Biochemist: Which surface does this minibinder cover on the target, phosphoesterase HXTX from Nitrobacteraceae?

Target sequence: MDRTFILTAELDPASFDWLDGLRRAHFPRERNLLPAHLTLFHRLSPAQTSRLADVTLPAAPVPMRYTGVRLLGFGVAIEITCPELARLRTALQTAMGGELSRQDSQGWRPHVTIQNKVAAAAARGLYDELHAEFVPRAGAVGGLLVWEYLNGPWRQDRRLPFDG

Starting binder: MTREELEEKALEIAIEEFDDDDDVEIKIKLIRDDDDGGRRFLFKVTFKDSNGGVIKEIYVTVEDDDD

Structural biologist: A patch made mostly of loops, rich in basic and polar side chains. An acidic binder loop reaches toward target His42 and Lys117, while hydrophobic residues cover target Phe74. All structures and binding changes here are computed, not measured.

Biochemist: With that binder as the baseline, what does asparagine in place of its Asp21 do?

Structural biologist: Asp21 rests against target His42. The mutation is predicted to boost binding greatly, making this the baseline. Asn21 keeps that contact and hydrogen-bonds to target Gln103 and, through its backbone, Lys117. Removing a charge may also ease repulsion within the acidic loop.

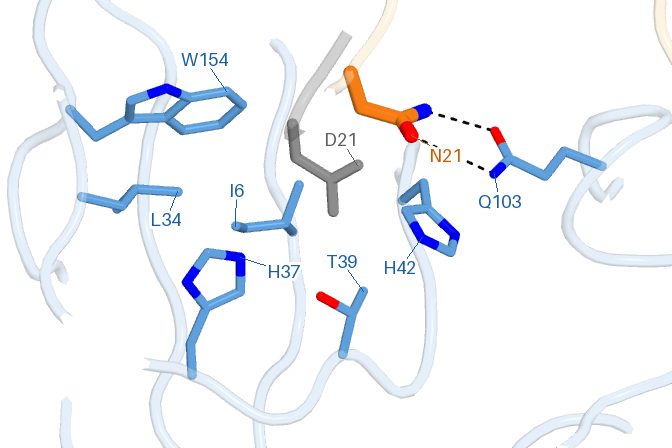
Asparagine (orange) in place of Asp21 (gray), with target residues including His42 and Gln103 in blue. Throughout, dashed lines are the polar contacts of just the one model drawn; the text follows the consensus of the predictions, so the two can differ.

Biochemist: Methionine in place of Ile28, with proline in place of Gly53?

Structural biologist: Ile28 touches target Phe74, and Gly53 grazes Gln106. Predicted affinity decreases sharply. Both replacements contact those same partners, but the binder shifts and loses a salt bridge to target Arg43. Proline may strain its loop, though either mutation could be responsible.

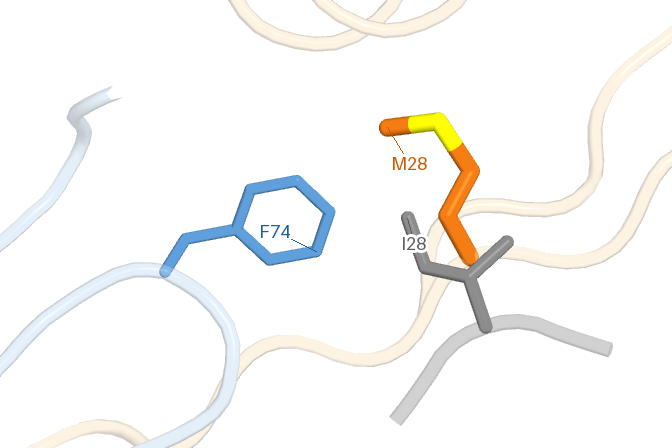
Methionine in place of Ile28, with target Phe74.

Biochemist: Isoleucine in place of Val54?

Structural biologist: Val54 brushes target Arg102 and Gln106. Predicted binding is essentially unchanged, so the baseline stays. Ile54 gains a backbone hydrogen bond to Arg102, apparently worth little alone.

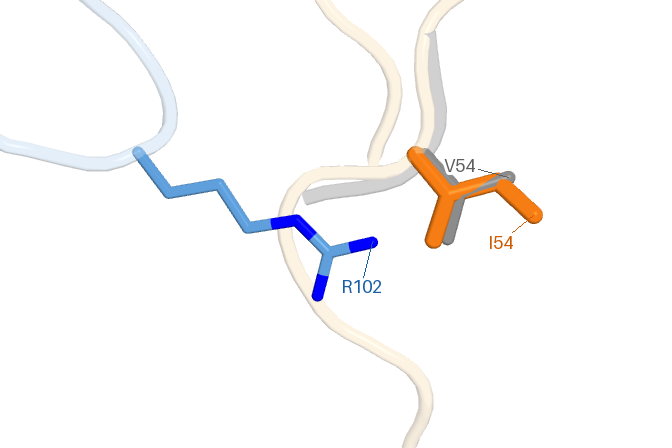
Isoleucine in place of Val54, with target Arg102.

Biochemist: Phenylalanine in place of Asp23, and aspartate in place of Glu25?

Structural biologist: Asp23 hydrogen-bonds to target Thr39, His42 and Thr113; Glu25 lies against Leu72. The predicted effect is strongly negative. No reliable binding arrangement emerges. Phenylalanine cannot supply those bonds, a plausible cause, though shortening Glu25 may contribute.

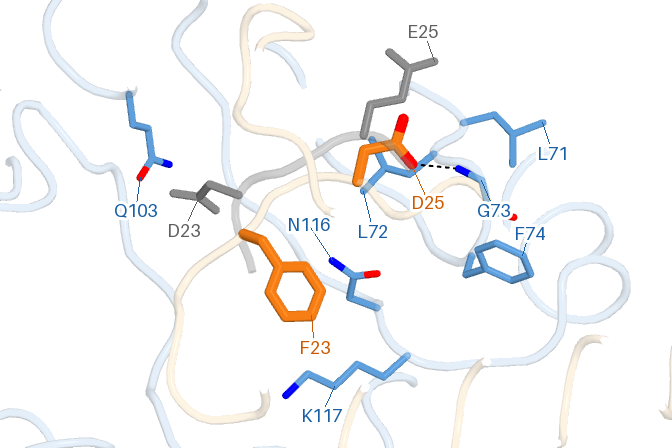
Phenylalanine in place of Asp23 and aspartate in place of Glu25, with target Leu72, Gln103 and Asn116.

Biochemist: Leucine in place of Asp23, and glutamine in place of Asn51?

Structural biologist: Asp23 holds that polar network, and Asn51 touches target Gly107 and Arg109. This is a far poorer predicted binder, whose placement is uncertain. Both mutants with a hydrophobic residue 23 suggest that the site needs hydrogen bonding, although neither isolates it.

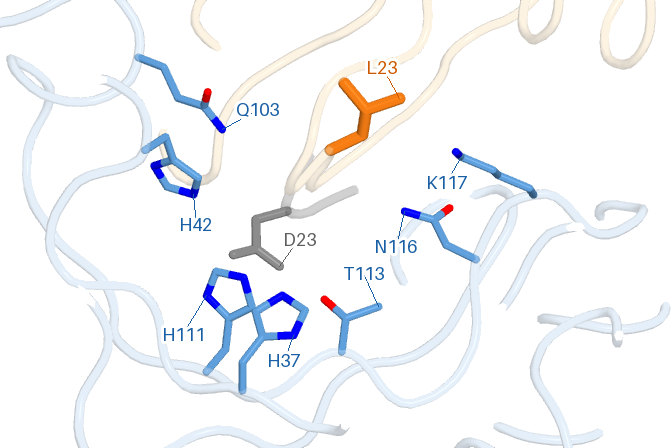
Leucine in place of Asp23, with target His42, His111 and Thr113.

Biochemist: Proline in place of Ile55?

Structural biologist: Ile55, on a strand, leans on target Gln103. The mutation is computed to be highly unfavorable, leaving no dependable picture of the complex. Proline lacks a backbone amide hydrogen and probably disrupts the strand.

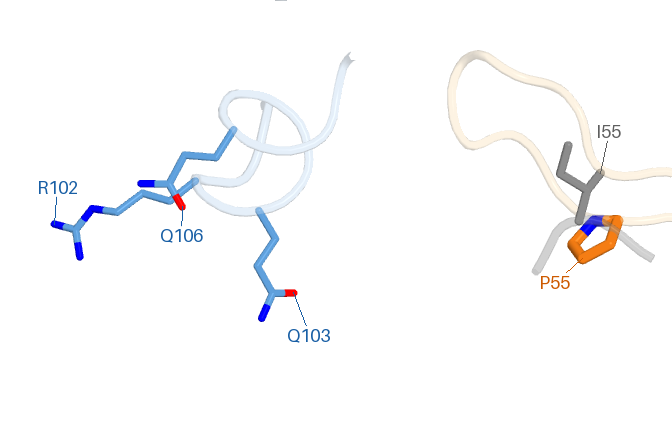
Proline in place of Ile55, with target Arg102, Gln103 and Gln106.

Biochemist: Glutamate in place of Asp19, with methionine in place of Ile26?

Structural biologist: Asp19 forms salt bridges with target Arg31 and Lys117. Ile26 touches target Phe74 and Lys117 and pairs backbones with Leu72. Predicted affinity decreases. Glu19 loses both bridges, while Met26 keeps the packing but loses the backbone bond. Either loss could explain it.

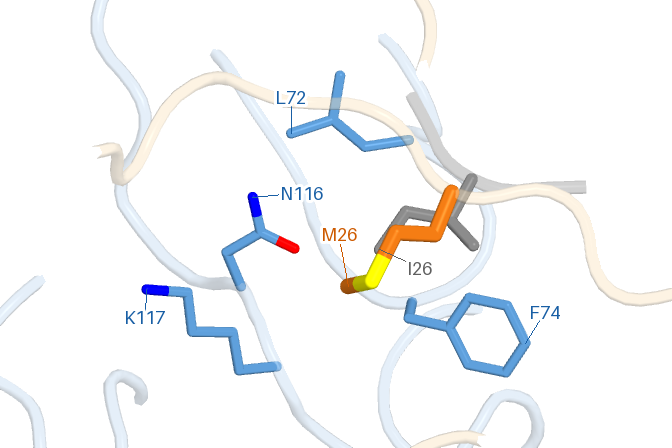
Methionine in place of Ile26, with target Leu72, Phe74 and Lys117.

Biochemist: Asparagine in place of Asp49, with isoleucine in place of Val54?

Structural biologist: Asp49 hydrogen-bonds to target Gln106; Val54 skims Arg102 and Gln106. The predicted effect is positive, and both mutations join the baseline. Asn49 bonds to the target backbone at Gln103, Gln106 and Gly107. Ile54's backbone bonds to Arg102 and Gln106, and binder Ile55's to Arg102. Since Ile54 alone is neutral, Asn49 probably drives the gain, perhaps with its help: unlike aspartate, an amide can donate hydrogen bonds to backbone carbonyls.

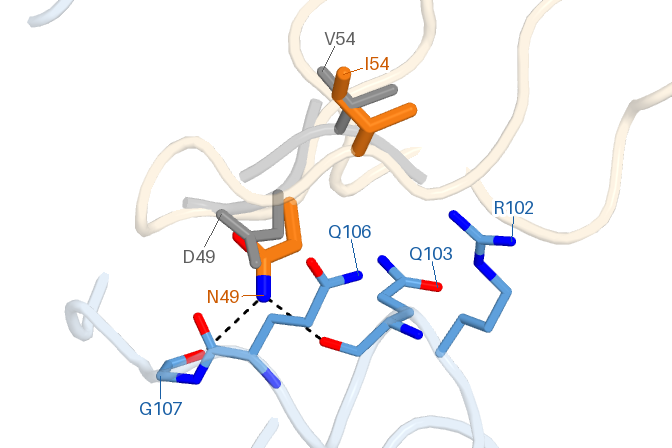
Asparagine in place of Asp49 and isoleucine in place of Val54, with target Arg102, Gln103, Gln106 and Gly107.

Biochemist: Valine in place of Asn51, and leucine in place of Ile55?

Structural biologist: Asn51 now bonds to target Gln106's backbone, while Ile55 contacts Arg102 and Gln103. The pair is predicted to diminish binding. Val51 touches target Gly107 and Trp108, and Leu55 stays against Arg102 and Gln103, but both positions lose their hydrogen bonds. Binder Asn49 loses some too, so a thinner network may be responsible.

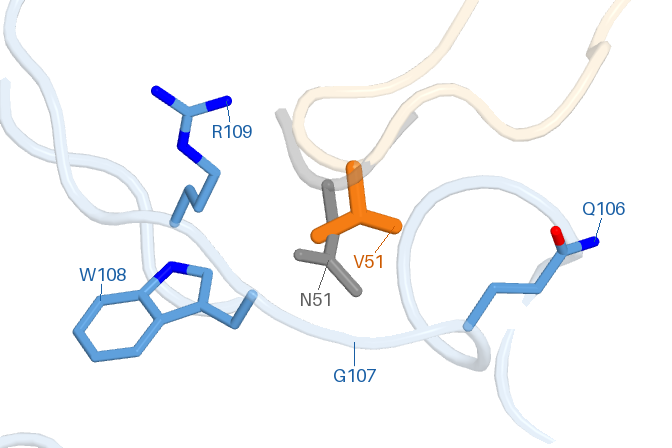
Valine in place of Asn51, with target Gln106, Gly107, Trp108 and Arg109.

Biochemist: Alanine in place of Glu25, with leucine in place of Ile55?

Structural biologist: Glu25 touches target Leu72 and forms a salt bridge with Arg70; Ile55's backbone bonds to Arg102. This is computed to be unfavorable. Ala25 still reaches Leu72, but the bridge and backbone bond disappear, and either might matter.

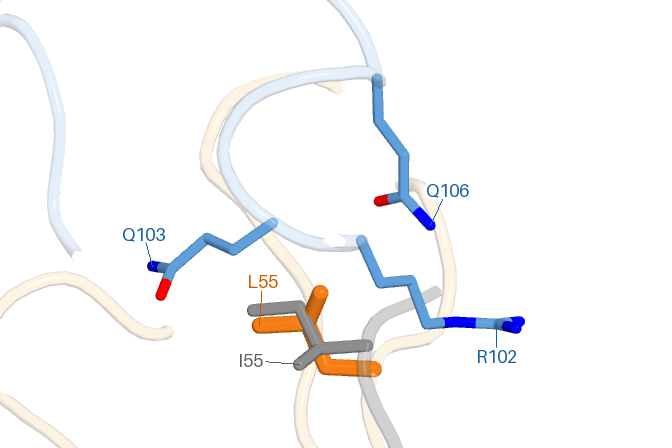
Leucine in place of Ile55, with target Arg102, Gln103 and Gln106.

Biochemist: Leucine in place of Ile15?

Structural biologist: Ile15, on the helix, meets target Lys117. Predicted affinity holds about level, and the baseline stands. Leucine makes the same contact, apparently serving equally well.

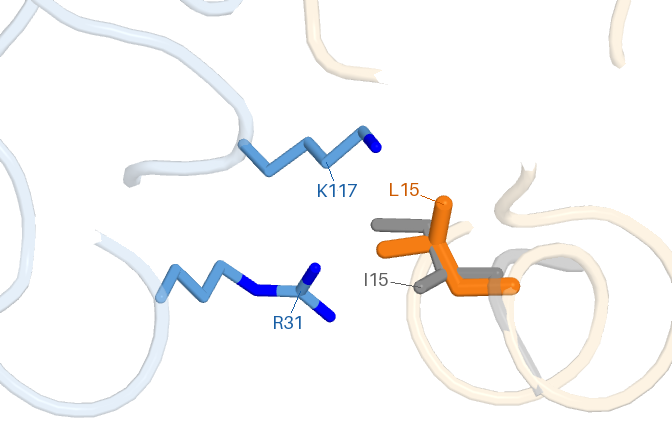
Leucine in place of Ile15, with target Arg31 and Lys117.

Biochemist: What about leucine in place of Ile55 alone?

Structural biologist: Ile55 sits against target Gln103, its backbone bonded to Arg102. The mutant is a poorer predicted binder. Leu55 touches both but loses the bond, and binder Ser50 and Asn51 lose packing against target Arg109. Isoleucine's branching near the backbone may suit this strand better. Leucine could thus account for the declines in both earlier pairs containing it.

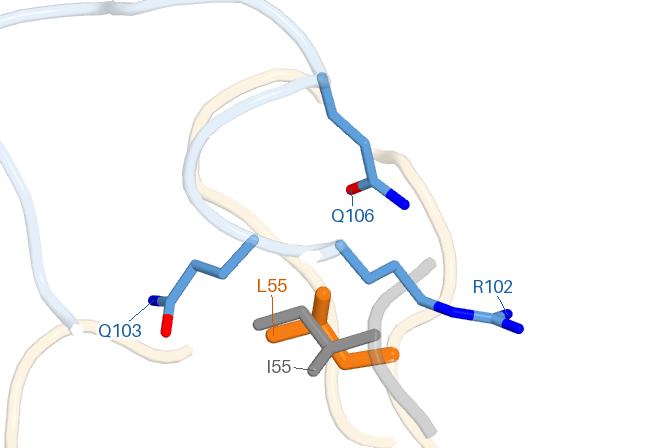
Leucine in place of Ile55, with target Arg102, Gln103 and Gln106.

Biochemist: Tryptophan in place of Ile54?

Structural biologist: Ile54's backbone bonds to target Arg102 and Gln106. The predicted effect is negative. Trp54 keeps those bonds and adds packing against Arg102, but binder Ile55 loses its bond there. The bulky ring may nudge its neighbor out of position.

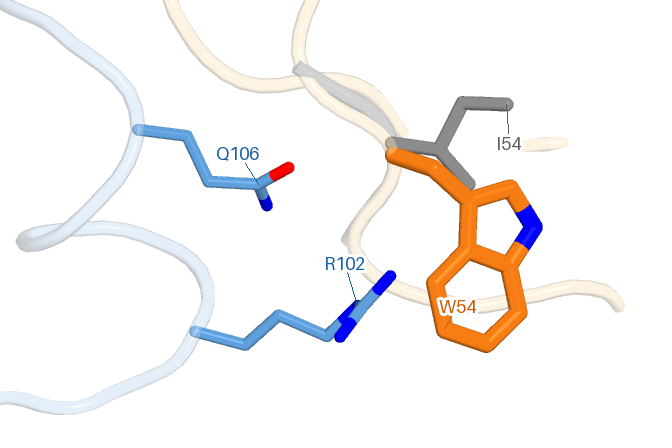
Tryptophan in place of Ile54, with target Arg102 and Gln106.

Biochemist: Proline in place of Asp20?

Structural biologist: Asp20 forms a salt bridge with target Arg43. The computed effect is roughly neutral, so Asp20 stays. Pro20 trades that bridge for a backbone bond to target Lys117, while binder Asp19 and Asn21 lose their bonds to that lysine. Gains and losses may cancel.

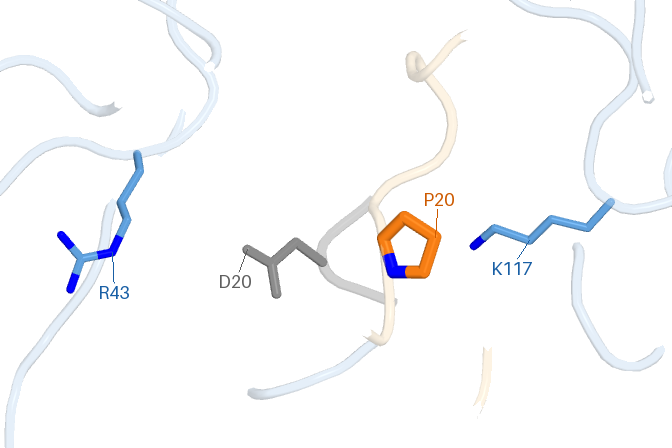
Proline in place of Asp20, with target Arg43 and Lys117.

Biochemist: Proline in place of Asp20, together with leucine in place of Ile55?

Structural biologist: Asp20 pairs with target Arg43; Ile55 contacts Arg102 and Gln103. Predicted affinity decreases. Pro20 again bonds to target Lys117, and Leu55 again lacks the Arg102 bond. The single mutants point to leucine as the likely cause.

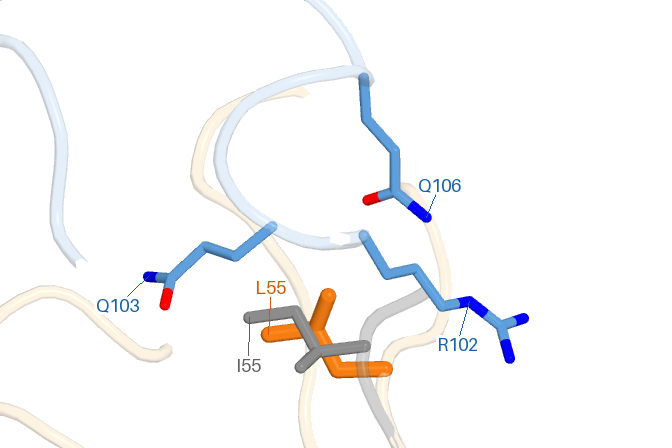
Leucine in place of Ile55, with target Arg102, Gln103 and Gln106.

Biochemist: Aspartate in place of Glu4?

Structural biologist: Glu4, on the helix, scarcely reaches target Ala121. Predicted binding hardly changes, and the baseline remains. Asp4 makes no consistent contact, suggesting a peripheral position.

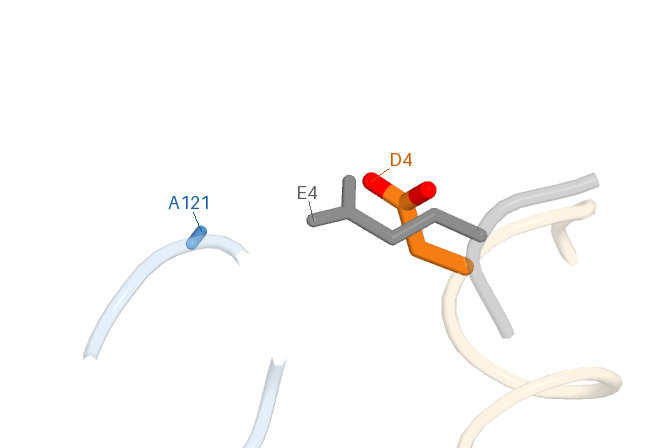
Aspartate in place of Glu4, with target Ala121.

Biochemist: Phenylalanine in place of Ile26, and threonine in place of Ile28?

Structural biologist: Both isoleucines touch target Phe74, and Ile26 pairs backbones with Leu72. The combination is predicted to diminish binding. Both replacements still meet Phe74, but the backbone bond disappears, as with Met26. That loss, or threonine's polarity beside an aromatic ring, may be the reason.

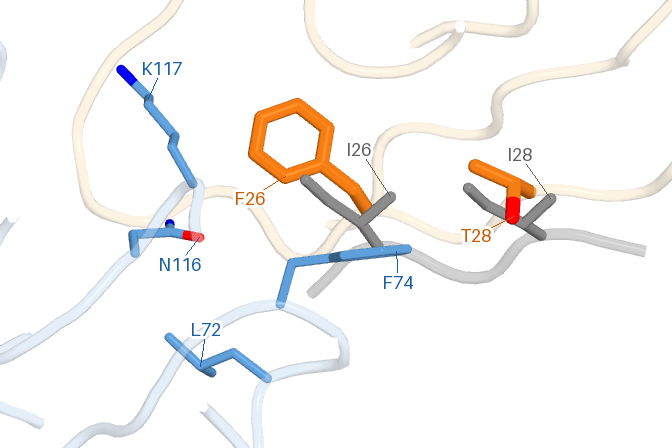
Phenylalanine in place of Ile26 and threonine in place of Ile28, with target Leu72 and Phe74.

Biochemist: Which design comes out best overall?

Structural biologist: The one carrying Asn21, Asn49 and Ile54, a far better predicted binder than the start.

Its sequence: MTREELEEKALEIAIEEFDDNDDVEIKIKLIRDDDDGGRRFLFKVTFKNSNGGIIKEIYVTVEDDDD

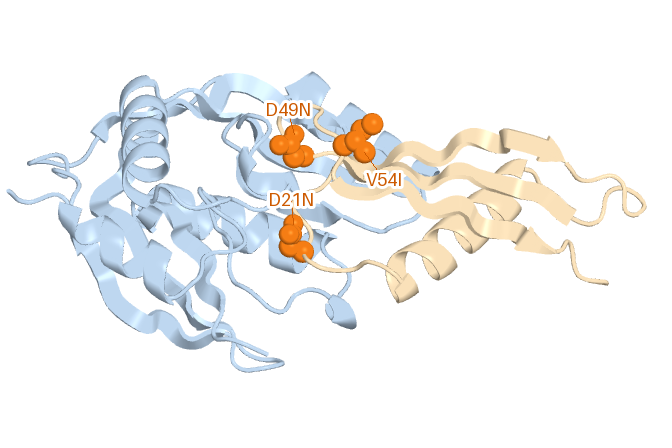
The final complex, with the target pale blue, the binder pale orange and the mutated side chains as orange spheres.

Biochemist: So what does this target want from a binder?

Structural biologist: The predictions favor an acidic loop with a neutral amide at binder position 21. Asp19 and Asp22 face target Lys117, and Asp23 bonds to target Thr39, His42 and Thr113. They also favor Asn49, alongside Ile54, for hydrogen bonding to the target's backbone, and isoleucine at 55. Binder Ile26 and Ile28 seem worth keeping against target Phe74, though that evidence comes from paired mutations.

Binder positions 4, 15 and 20 tolerate the replacements tried. The predictions argue against leucine or proline at 55, tryptophan at 54 and, less directly, hydrophobic residues at 23 or anything that breaks the backbone pairing with target Leu72.